Substitutions in a nanobody designed against an Actinomycetes DUF6457 domain-containing protein

The surface covered by the binder comprised two helical stretches and the connecting loop of a DUF6457 domain-containing protein from Actinomycetes. Glycine, proline and aliphatic residues made up much of this patch, with glutamates and arginines along the second helix.

Target sequence: MSQKHEKSDRDIETAHQWLQTAAAELGVDPGLLRPVIKDLLDLTRDVAHGPSRPAAPLTAFLVGLASGGAIPGGTGQEEAVAVIRERIGRVSGLIRENYGTGAAAEK

Starting binder, a 118-residue nanobody (VHH): ELQLVESGGGLVQAGGSLTVSCAASGRTSSIIHAGWSRQAPGKERELVAVILSGDSIIYADTVKGRFTISRDNAKNTLYLQMNSLKPEDTAMYYCAAKLSSELFNWYWGQGTQVTVSG

The predicted pose of the binder on its target:
Amino acid sequence: MSQKHEKSDRDIETAHQWLQTAAAELGVDPGLLRPVIKDLLDLTRDVAHGPSRPAAPLTAFLVGLASGGAIPGGTGQEEAVAVIRERIGRVSGLIRENYGTGAAAEK
Amino acid sequence: ELQLVESGGGLVQAGGSLTVSCAASGRTSSIIHAGWSRQAPGKERELVAVILSGDSIIYADTVKGRFTISRDNAKNTLYLQMNSLKPEDTAMYYCAAKLSSELFNWYWGQGTQVTVSG
């Protein structure tokens, strides 16, 4: 019996359902995550493969914390997405500089 | 204690330009984010522009390309250069700054009124 070939689809659906439940409990609009979810998943993968696996969820938490305090007055979802993307971009660049291909290594 | 004082507001014709300023005093060396928000009558306060730690700048889409935020750290002053002004830019403009010691709280000035006519 095939039991693994549906795992990817079930994992995506389960993650989506869980995030809706968690967002409701925390008073957060789950639509806020939708525009940045791929960027966040890519970031956590890069952290896990670069600096370390345990740092991945903690880095995502730092992005959230830093983004939540970076807009005066707590306005608009568009501005929140822009800040989240900017903070992700800075951390991703840091990973690339320190854990990238190494093609620019001296000697 | 951090204090923020805005200045430079006034009446300006549509299509014109204006610069507003915010002078900071007190714990200015601890500021990590600084920016401008505005509130028009009957509307919610909205972000205009913010300079984040690391010098990244975020603009609201409604002002992008027309407004420029900048700062002079020697004078502890934040600027907003507003060009190509429209009547919908009419609002009270508030300076805001966030200290490194705060997770979420911001310090606010009392605002300067910008009115765009014509």
């Amino acid at each position: 019996m095939s039991q693994k070939h549906e795992k990817s689809d079930r994992d995506i659906e389960t993650a989506h359902q869980w995030l809706q439940t968690a967002a409701a409990e925390l008073g957060v609009d789950p639509g806020l995550l939708r525009p940045v979810i791929k960027d966040l998943l890519d970031l956590t993968r890069d952290v896990a493969h670069g600096p370390s696996r345990p740092a991945a969820p903690l880095t995502a938490f730092l992005v959230g914390l830093a983004s939540g305090g970076a807009i005066p007055g707590g306005t608009g979802q568009e501005e929140a997405v822009a800040v989240i993307r900017e903070r992700i971009g800075r951390v991703s660049g840091l990973i690339r500089e320190n854990y990238g291909t190494g093609a620019a290594a001296e000697k | 204690e951090l204090q923020l004082v805005e200045s430079g507001g006034g009446l300006v014709q549509a299509g014109g330009s204006l610069t507003v300023s915010c002078a900071a005093s007190g714990r200015t060396s601890s500021i990590i984010h600084a920016g401008w928000s505005r509130q028009a009558p009957g509307k919610e306060r909205e972000l205009v522009a913010v300079i984040l730690s690391g010098d990244s700048i975020i603009y609201a889409d409604t002002v992008k390309g027309r407004f420029t935020i900048s700062r002079d750290n020697a004078k502890n002053t934040l600027y907003l250069q507003m060009n190509s002004l429209k009547p919908e830019d009419t609002a009270m403009y508030y300076c805001a700054a966030k200290l490194s010691s705060e997770l979420f709280n911001w310090y606010w000035g009392q605002g300067t009124q910008v009115t765009v006519s014509g």

Nothing was measured in the laboratory: all structures were computed, and each effect was judged from the predicted interface. Residues were numbered sequentially along each chain rather than by an antibody scheme. Each round made one substitution in the current lead, the best binder up to that point.

Round 1. H33F replaced the binder's CDR1 histidine, which rested against target A70. The predicted result was a loss of binding, and the starting design remained the current lead. The variant could not be placed reliably on the target. Phenylalanine is somewhat larger than histidine and lacks its polar nitrogens, and either difference may have mattered.

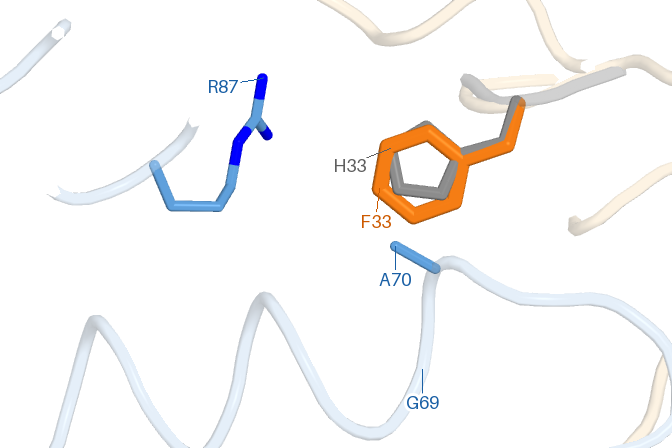
H33F overlaid on the earlier pose, with the old side chain gray, the new one orange, and target G69, A70 and R87 blue. Each close-up shows one of several predicted models, with close polar atoms joined by dashes; the text goes by what most predictions agree on, which may be fewer bonds.

Round 2. W106I exchanged a CDR3 tryptophan that hydrogen-bonded to the backbone of target G69 and lay across A70, I71 and P72. The prediction classed it as affinity-reducing, and it was dropped. No dependable binding geometry emerged. Isoleucine has neither the broad indole face nor its NH donor, so it probably could not replace either interaction.

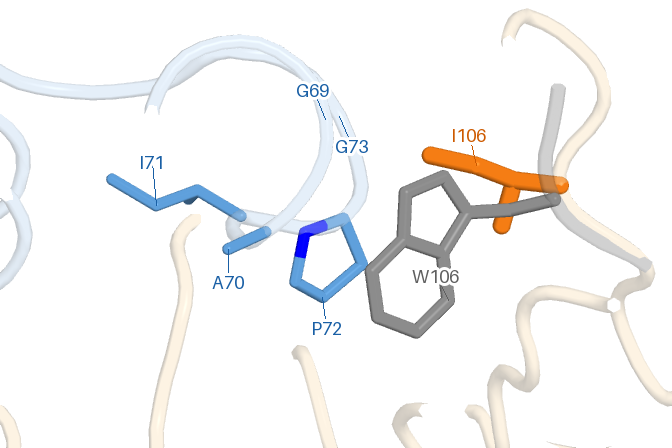
W106I overlaid on the earlier pose, with target G69, A70, I71, P72 and G73.

Round 3. K98S shortened a CDR3 lysine that leaned on target G69. Predicted binding was enhanced, and the variant became the current lead. Serine only grazed G69, but contacts shifted elsewhere: binder F104 gained target G69, binder L47 traded target I71 for T75, and binder L52 traded target A70 and R87 for V83. The smaller residue may have let the binder settle differently.

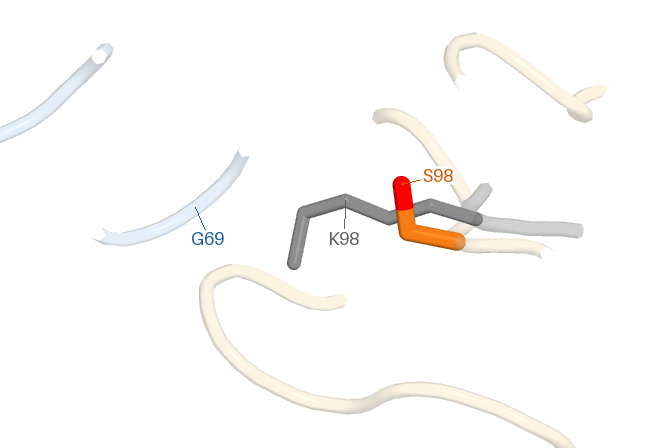
K98S beside target G69.

Round 4. I32N made a CDR1 position polar where isoleucine had held no steady contact with the target. According to the prediction, it made the binder better at holding the target, and I32N/K98S became the current lead. Asparagine formed no lasting contact either, so the contacts did not explain the gain. An indirect effect on the loop was possible.

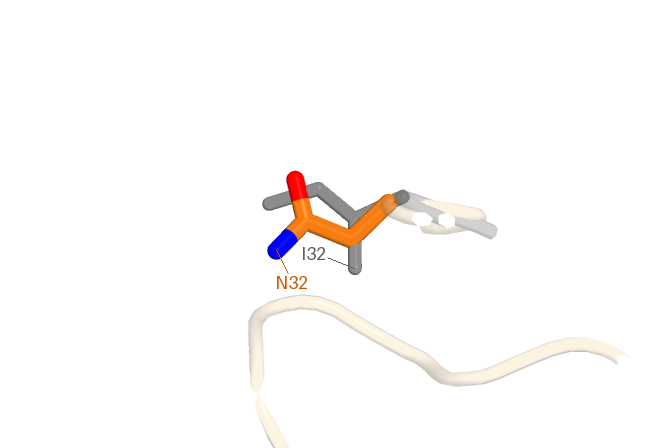
I32N, with no target residue near enough to be drawn.

Round 5. G54E added an acidic side chain to a CDR2 glycine whose backbone hydrogen-bonded to target R90. The modelled grip loosened, and glycine was kept. The glutamate found no steady partner, and neighboring binder S53 lost its hydrogen bonds to target R87. Glycine permits backbone angles unfavorable to other residues, which this loop may have needed to reach the arginines.

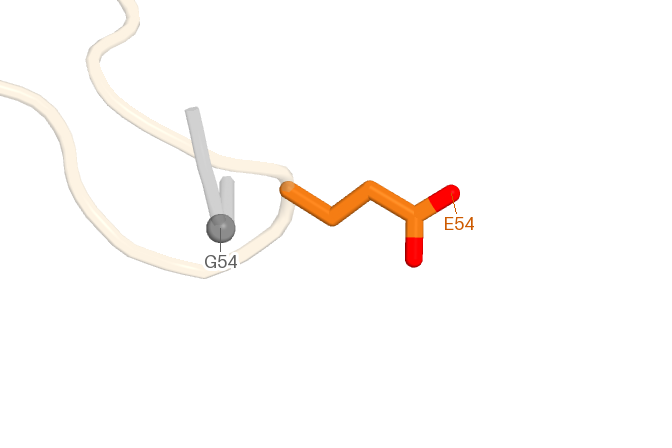
G54E with the old binder overlaid on the new pose and no target residue in drawing range.

Round 6. H33R put a long, positively charged side chain in place of the CDR1 histidine touching target A70. A large loss of binding was predicted, and the current lead stood. The variant had no well-defined placement. Arginine may have been too long for the space, or repelled by nearby target R87.

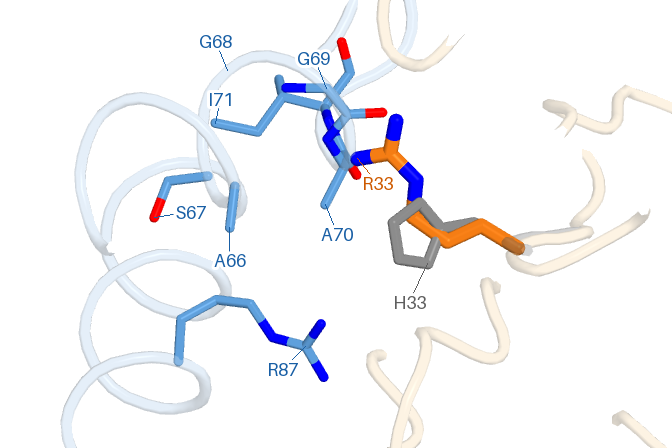
H33R overlaid on the earlier pose, with target A66 through I71 and R87.

Round 7. I58V trimmed one carbon from a CDR2 isoleucine that contacted target A82. Its computed classification was affinity-neutral, and it was not carried forward. Valine touched target A82, V83 and E86, while binder L52 moved from target V83 to A70 and R87, and binder E46 approached the like-charged target E79. A slightly smaller aliphatic residue seemed tolerable, although its wider contacts brought no net benefit.

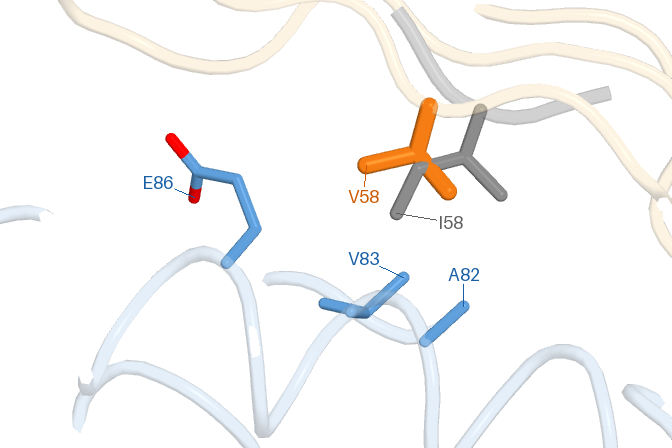
I58V with target A82, V83 and E86.

Round 8. F104L removed a CDR3 aromatic ring that covered target L65, G68 and G69. Predicted binding was greatly diminished, and phenylalanine was retained. No trustworthy complex was obtained. Glycines leave a helix backbone exposed, and a flat ring plausibly covered that surface better than branched leucine could.

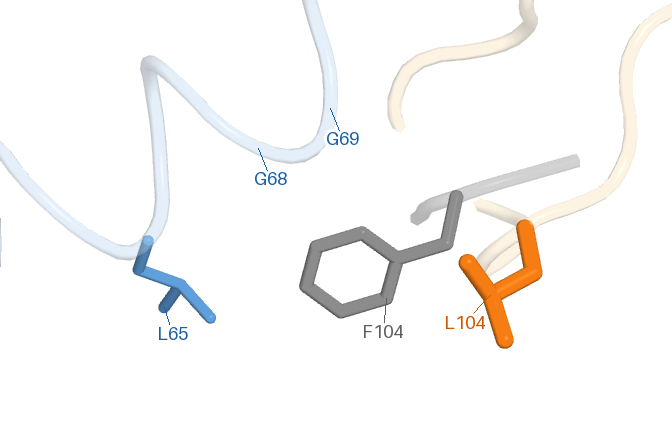
F104L overlaid on the earlier pose, with target L65, G68 and G69.

Round 9. W106V placed a small branched residue where the CDR3 tryptophan had bonded to the target G69 backbone and spanned A70 to P72. By the prediction, the binder became far worse at holding the target, and the substitution was discarded. Its position on the target was unresolved. As with isoleucine, hydrophobicity alone appeared insufficient here.

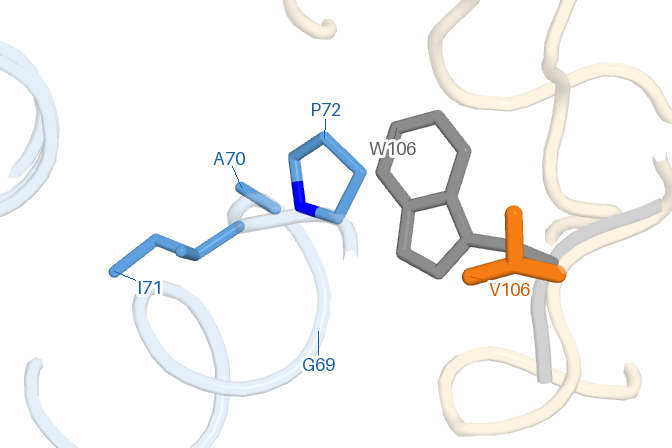
W106V overlaid on the earlier pose, with target G69, A70, I71 and P72.

Round 10. H33N exchanged the CDR1 histidine against target A70 for a neutral amide. The predicted grip neither tightened nor loosened appreciably, so histidine stayed. Asparagine preserved the A70 contact, while binder L52 gained target R87 and binder L103 left target L65. Being compact and polar, asparagine probably reproduced much of what histidine offered.

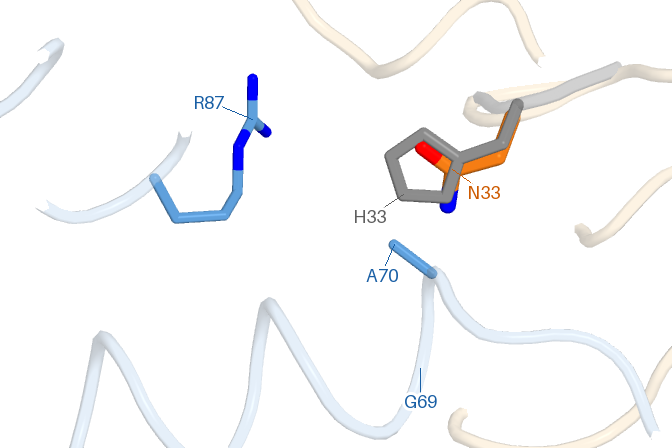
H33N with target G69, A70 and R87.

Round 11. W106F substituted a smaller aromatic ring for the CDR3 indole that lay over target A70, I71 and P72 and bonded to the G69 backbone. The expected result was a severe loss of binding, and tryptophan was kept. The variant could not be docked with confidence. Aromatic character was apparently not enough, although the three replacements did not separate the indole's size from its hydrogen bond.

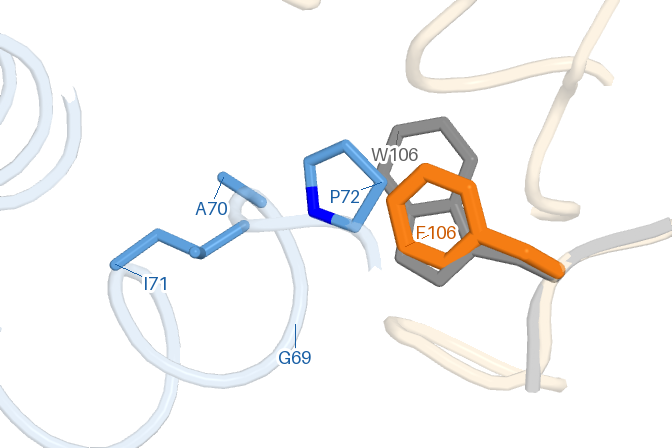
W106F overlaid on the earlier pose, with target G69, A70, I71 and P72.

Round 12. V50L lengthened a CDR2 valine that had touched target P72 in the starting design but had no steady contact in the current lead. It was classified computationally as affinity-enhancing, making I32N/V50L/K98S the current lead. Leucine reached P72. Its extra length probably closed a small gap against the nonpolar proline ring.

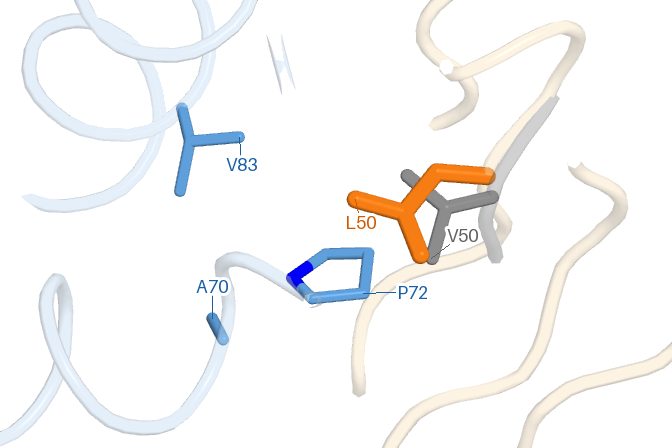
V50L with target A70, P72 and V83.

Round 13. L50W enlarged the same CDR2 position, where leucine now met target P72. Modelled binding was sharply diminished, and leucine was retained. No reliable arrangement of the complex was found. Taken with the valine result, this suggested a space that suited leucine but could not accommodate a rigid indole.

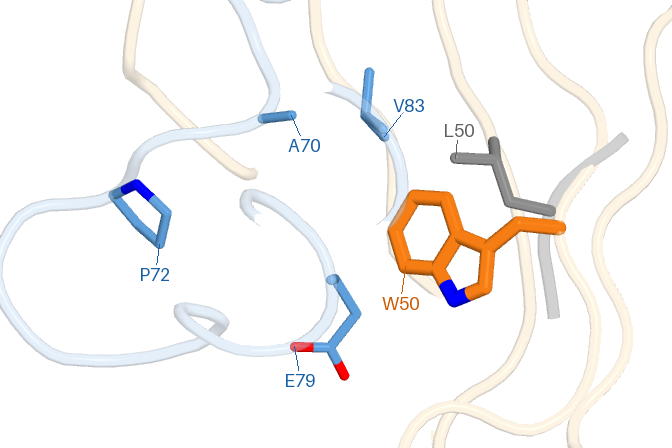
L50W with target A70, P72, E79 and V83.

Round 14. I58F introduced a ring at the CDR2 isoleucine, which by then contacted target A82 and V83. According to the prediction, the binder held the target far less well, and the current lead was unchanged. Phenylalanine touched target A82, V83 and E86, and binder L52 lost its contact with E86. Valine had touched the same residues without penalty, so bulk or shape was the likelier cause.

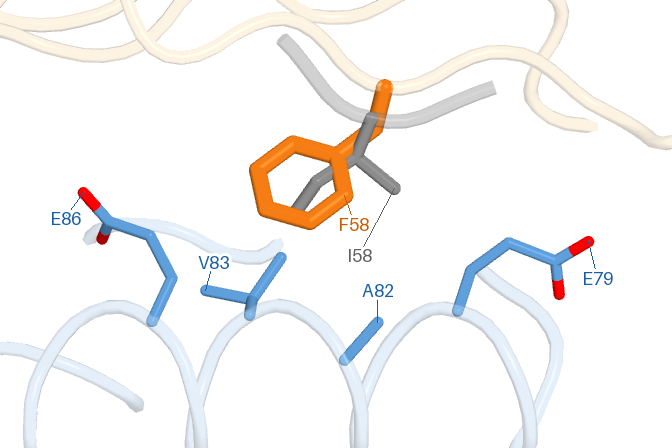
I58F with target E79, A82, V83 and E86.

Round 15. L52F replaced a CDR2 leucine lying against target V83 and E86. The computed grip loosened greatly, and the variant was set aside. Phenylalanine kept those contacts and added target A70 and R87, but binder L50 lost target P72 and binder S53 lost its hydrogen bonds to R87. The ring seemed to gain its contacts by displacing more useful ones.

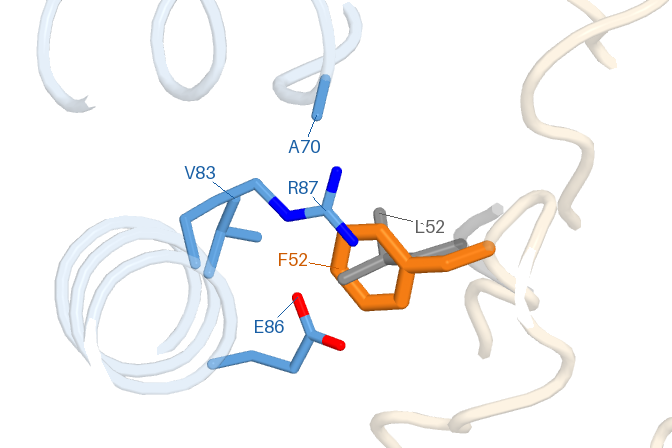
L52F with target A70, V83, E86 and R87.

Round 16. S98K restored the original CDR3 lysine where serine only brushed target G69. Essentially no change in binding was predicted, and serine stayed. Lysine again rested on G69. The contacts did not explain why the advantage of serine in round 3 had faded; it may have depended on the background, which had since acquired I32N/V50L.

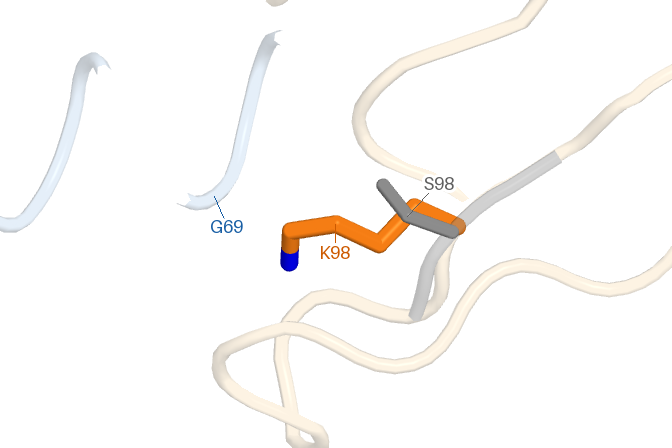
S98K beside target G69.

Round 17. H33Y installed a phenol in place of the CDR1 histidine adjoining target A70. The prediction classed it as strongly affinity-reducing, and it was rejected. Its binding geometry remained uncertain. Tyrosine, phenylalanine and arginine are all larger than histidine, which pointed to limited room at this position.

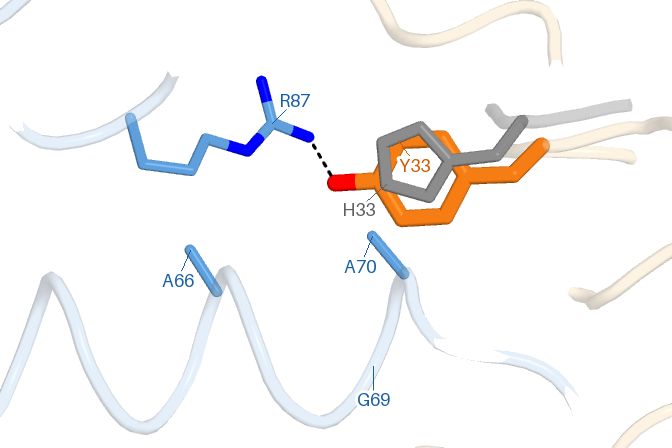
H33Y overlaid on the earlier pose, with target A66, G69, A70 and R87.

Round 18. H33D brought a short acidic side chain to the CDR1 position that touched target A70. Predicted binding was much diminished, and histidine was kept. Aspartate retained A70 and formed a salt bridge with target R87, while binder S53 lost its hydrogen bonds to R87 and bonded to target R90 instead. Since similarly sized asparagine had been tolerated, the charge was the probable cause, perhaps by drawing R87 away from S53.

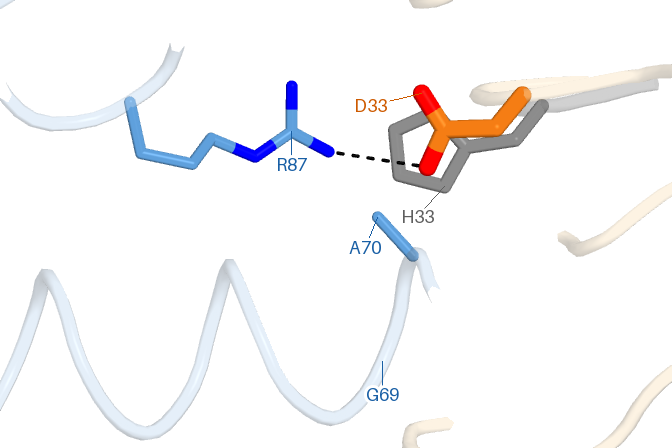
H33D with target G69, A70 and R87.

Round 19. S98G removed the side chain of the CDR3 serine that lightly touched target G69. The prediction made the binder worse at holding the target, and serine was retained. Glycine had no steady contact. Binder H33 gained a hydrogen bond to the target G69 backbone, binder L52 reached target R87, and binder L47 took over from L50 on target P72. Because serine and lysine had both served, added loop flexibility was a plausible explanation.

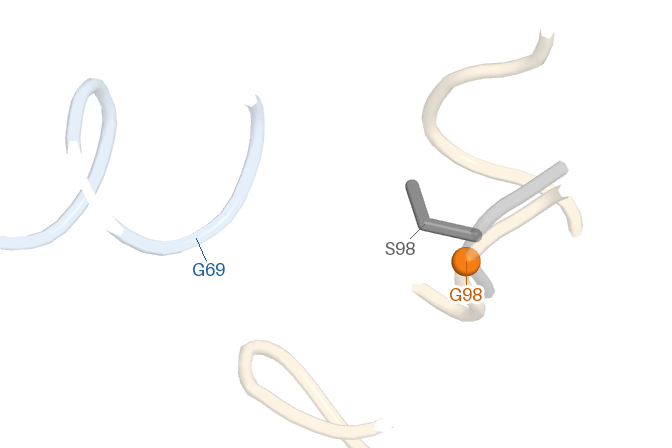
S98G beside target G69.

The best design overall was I32N/V50L/K98S, from round 12. It was predicted to bind far better than the starting nanobody, with moderate confidence in its modelled interface.

Final sequence: ELQLVESGGGLVQAGGSLTVSCAASGRTSSINHAGWSRQAPGKERELVALILSGDSIIYADTVKGRFTISRDNAKNTLYLQMNSLKPEDTAMYYCAASLSSELFNWYWGQGTQVTVSG

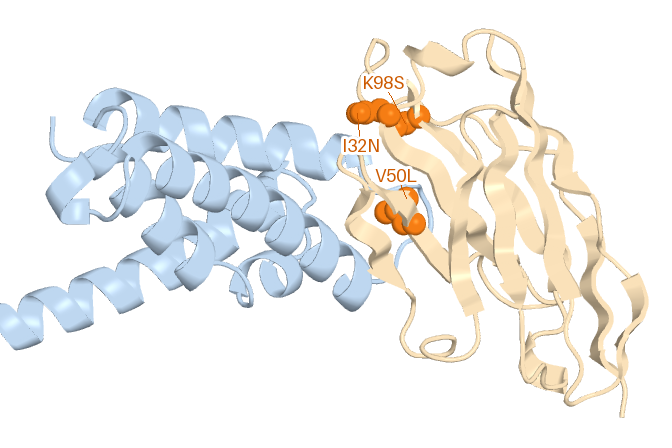
The whole final complex, with the target pale blue, the binder pale orange and the I32N/V50L/K98S side chains as orange spheres.

The predictions favored a binder that laid flat CDR3 aromatics over the target's first helical stretch and loop: F104 on target L65, G68 and G69, and W106 across target A70 to P72 with a hydrogen bond to the G69 backbone. In CDR2 they favored medium-sized aliphatic residues, namely leucine at 50 against target P72, leucine at 52 against target V83 and E86, and isoleucine or valine at 58 against target A82 and V83. Hydrogen bonds from binder S53 to target R87 and from binder S56 to target E86 completed this side. Neither serine was substituted, but each variant seen to lose the S53 bonds to R87 had weaker predicted binding.

Elsewhere in the binder, the predictions preferred compact, polar histidine or asparagine at 33, asparagine over isoleucine at 32, glycine over glutamate at 54, and serine or, in the final background, lysine at 98. They disfavored smaller replacements for F104 or W106, aromatic bulk at 50, 52 or 58, a large or charged residue at 33, and glycine at 98.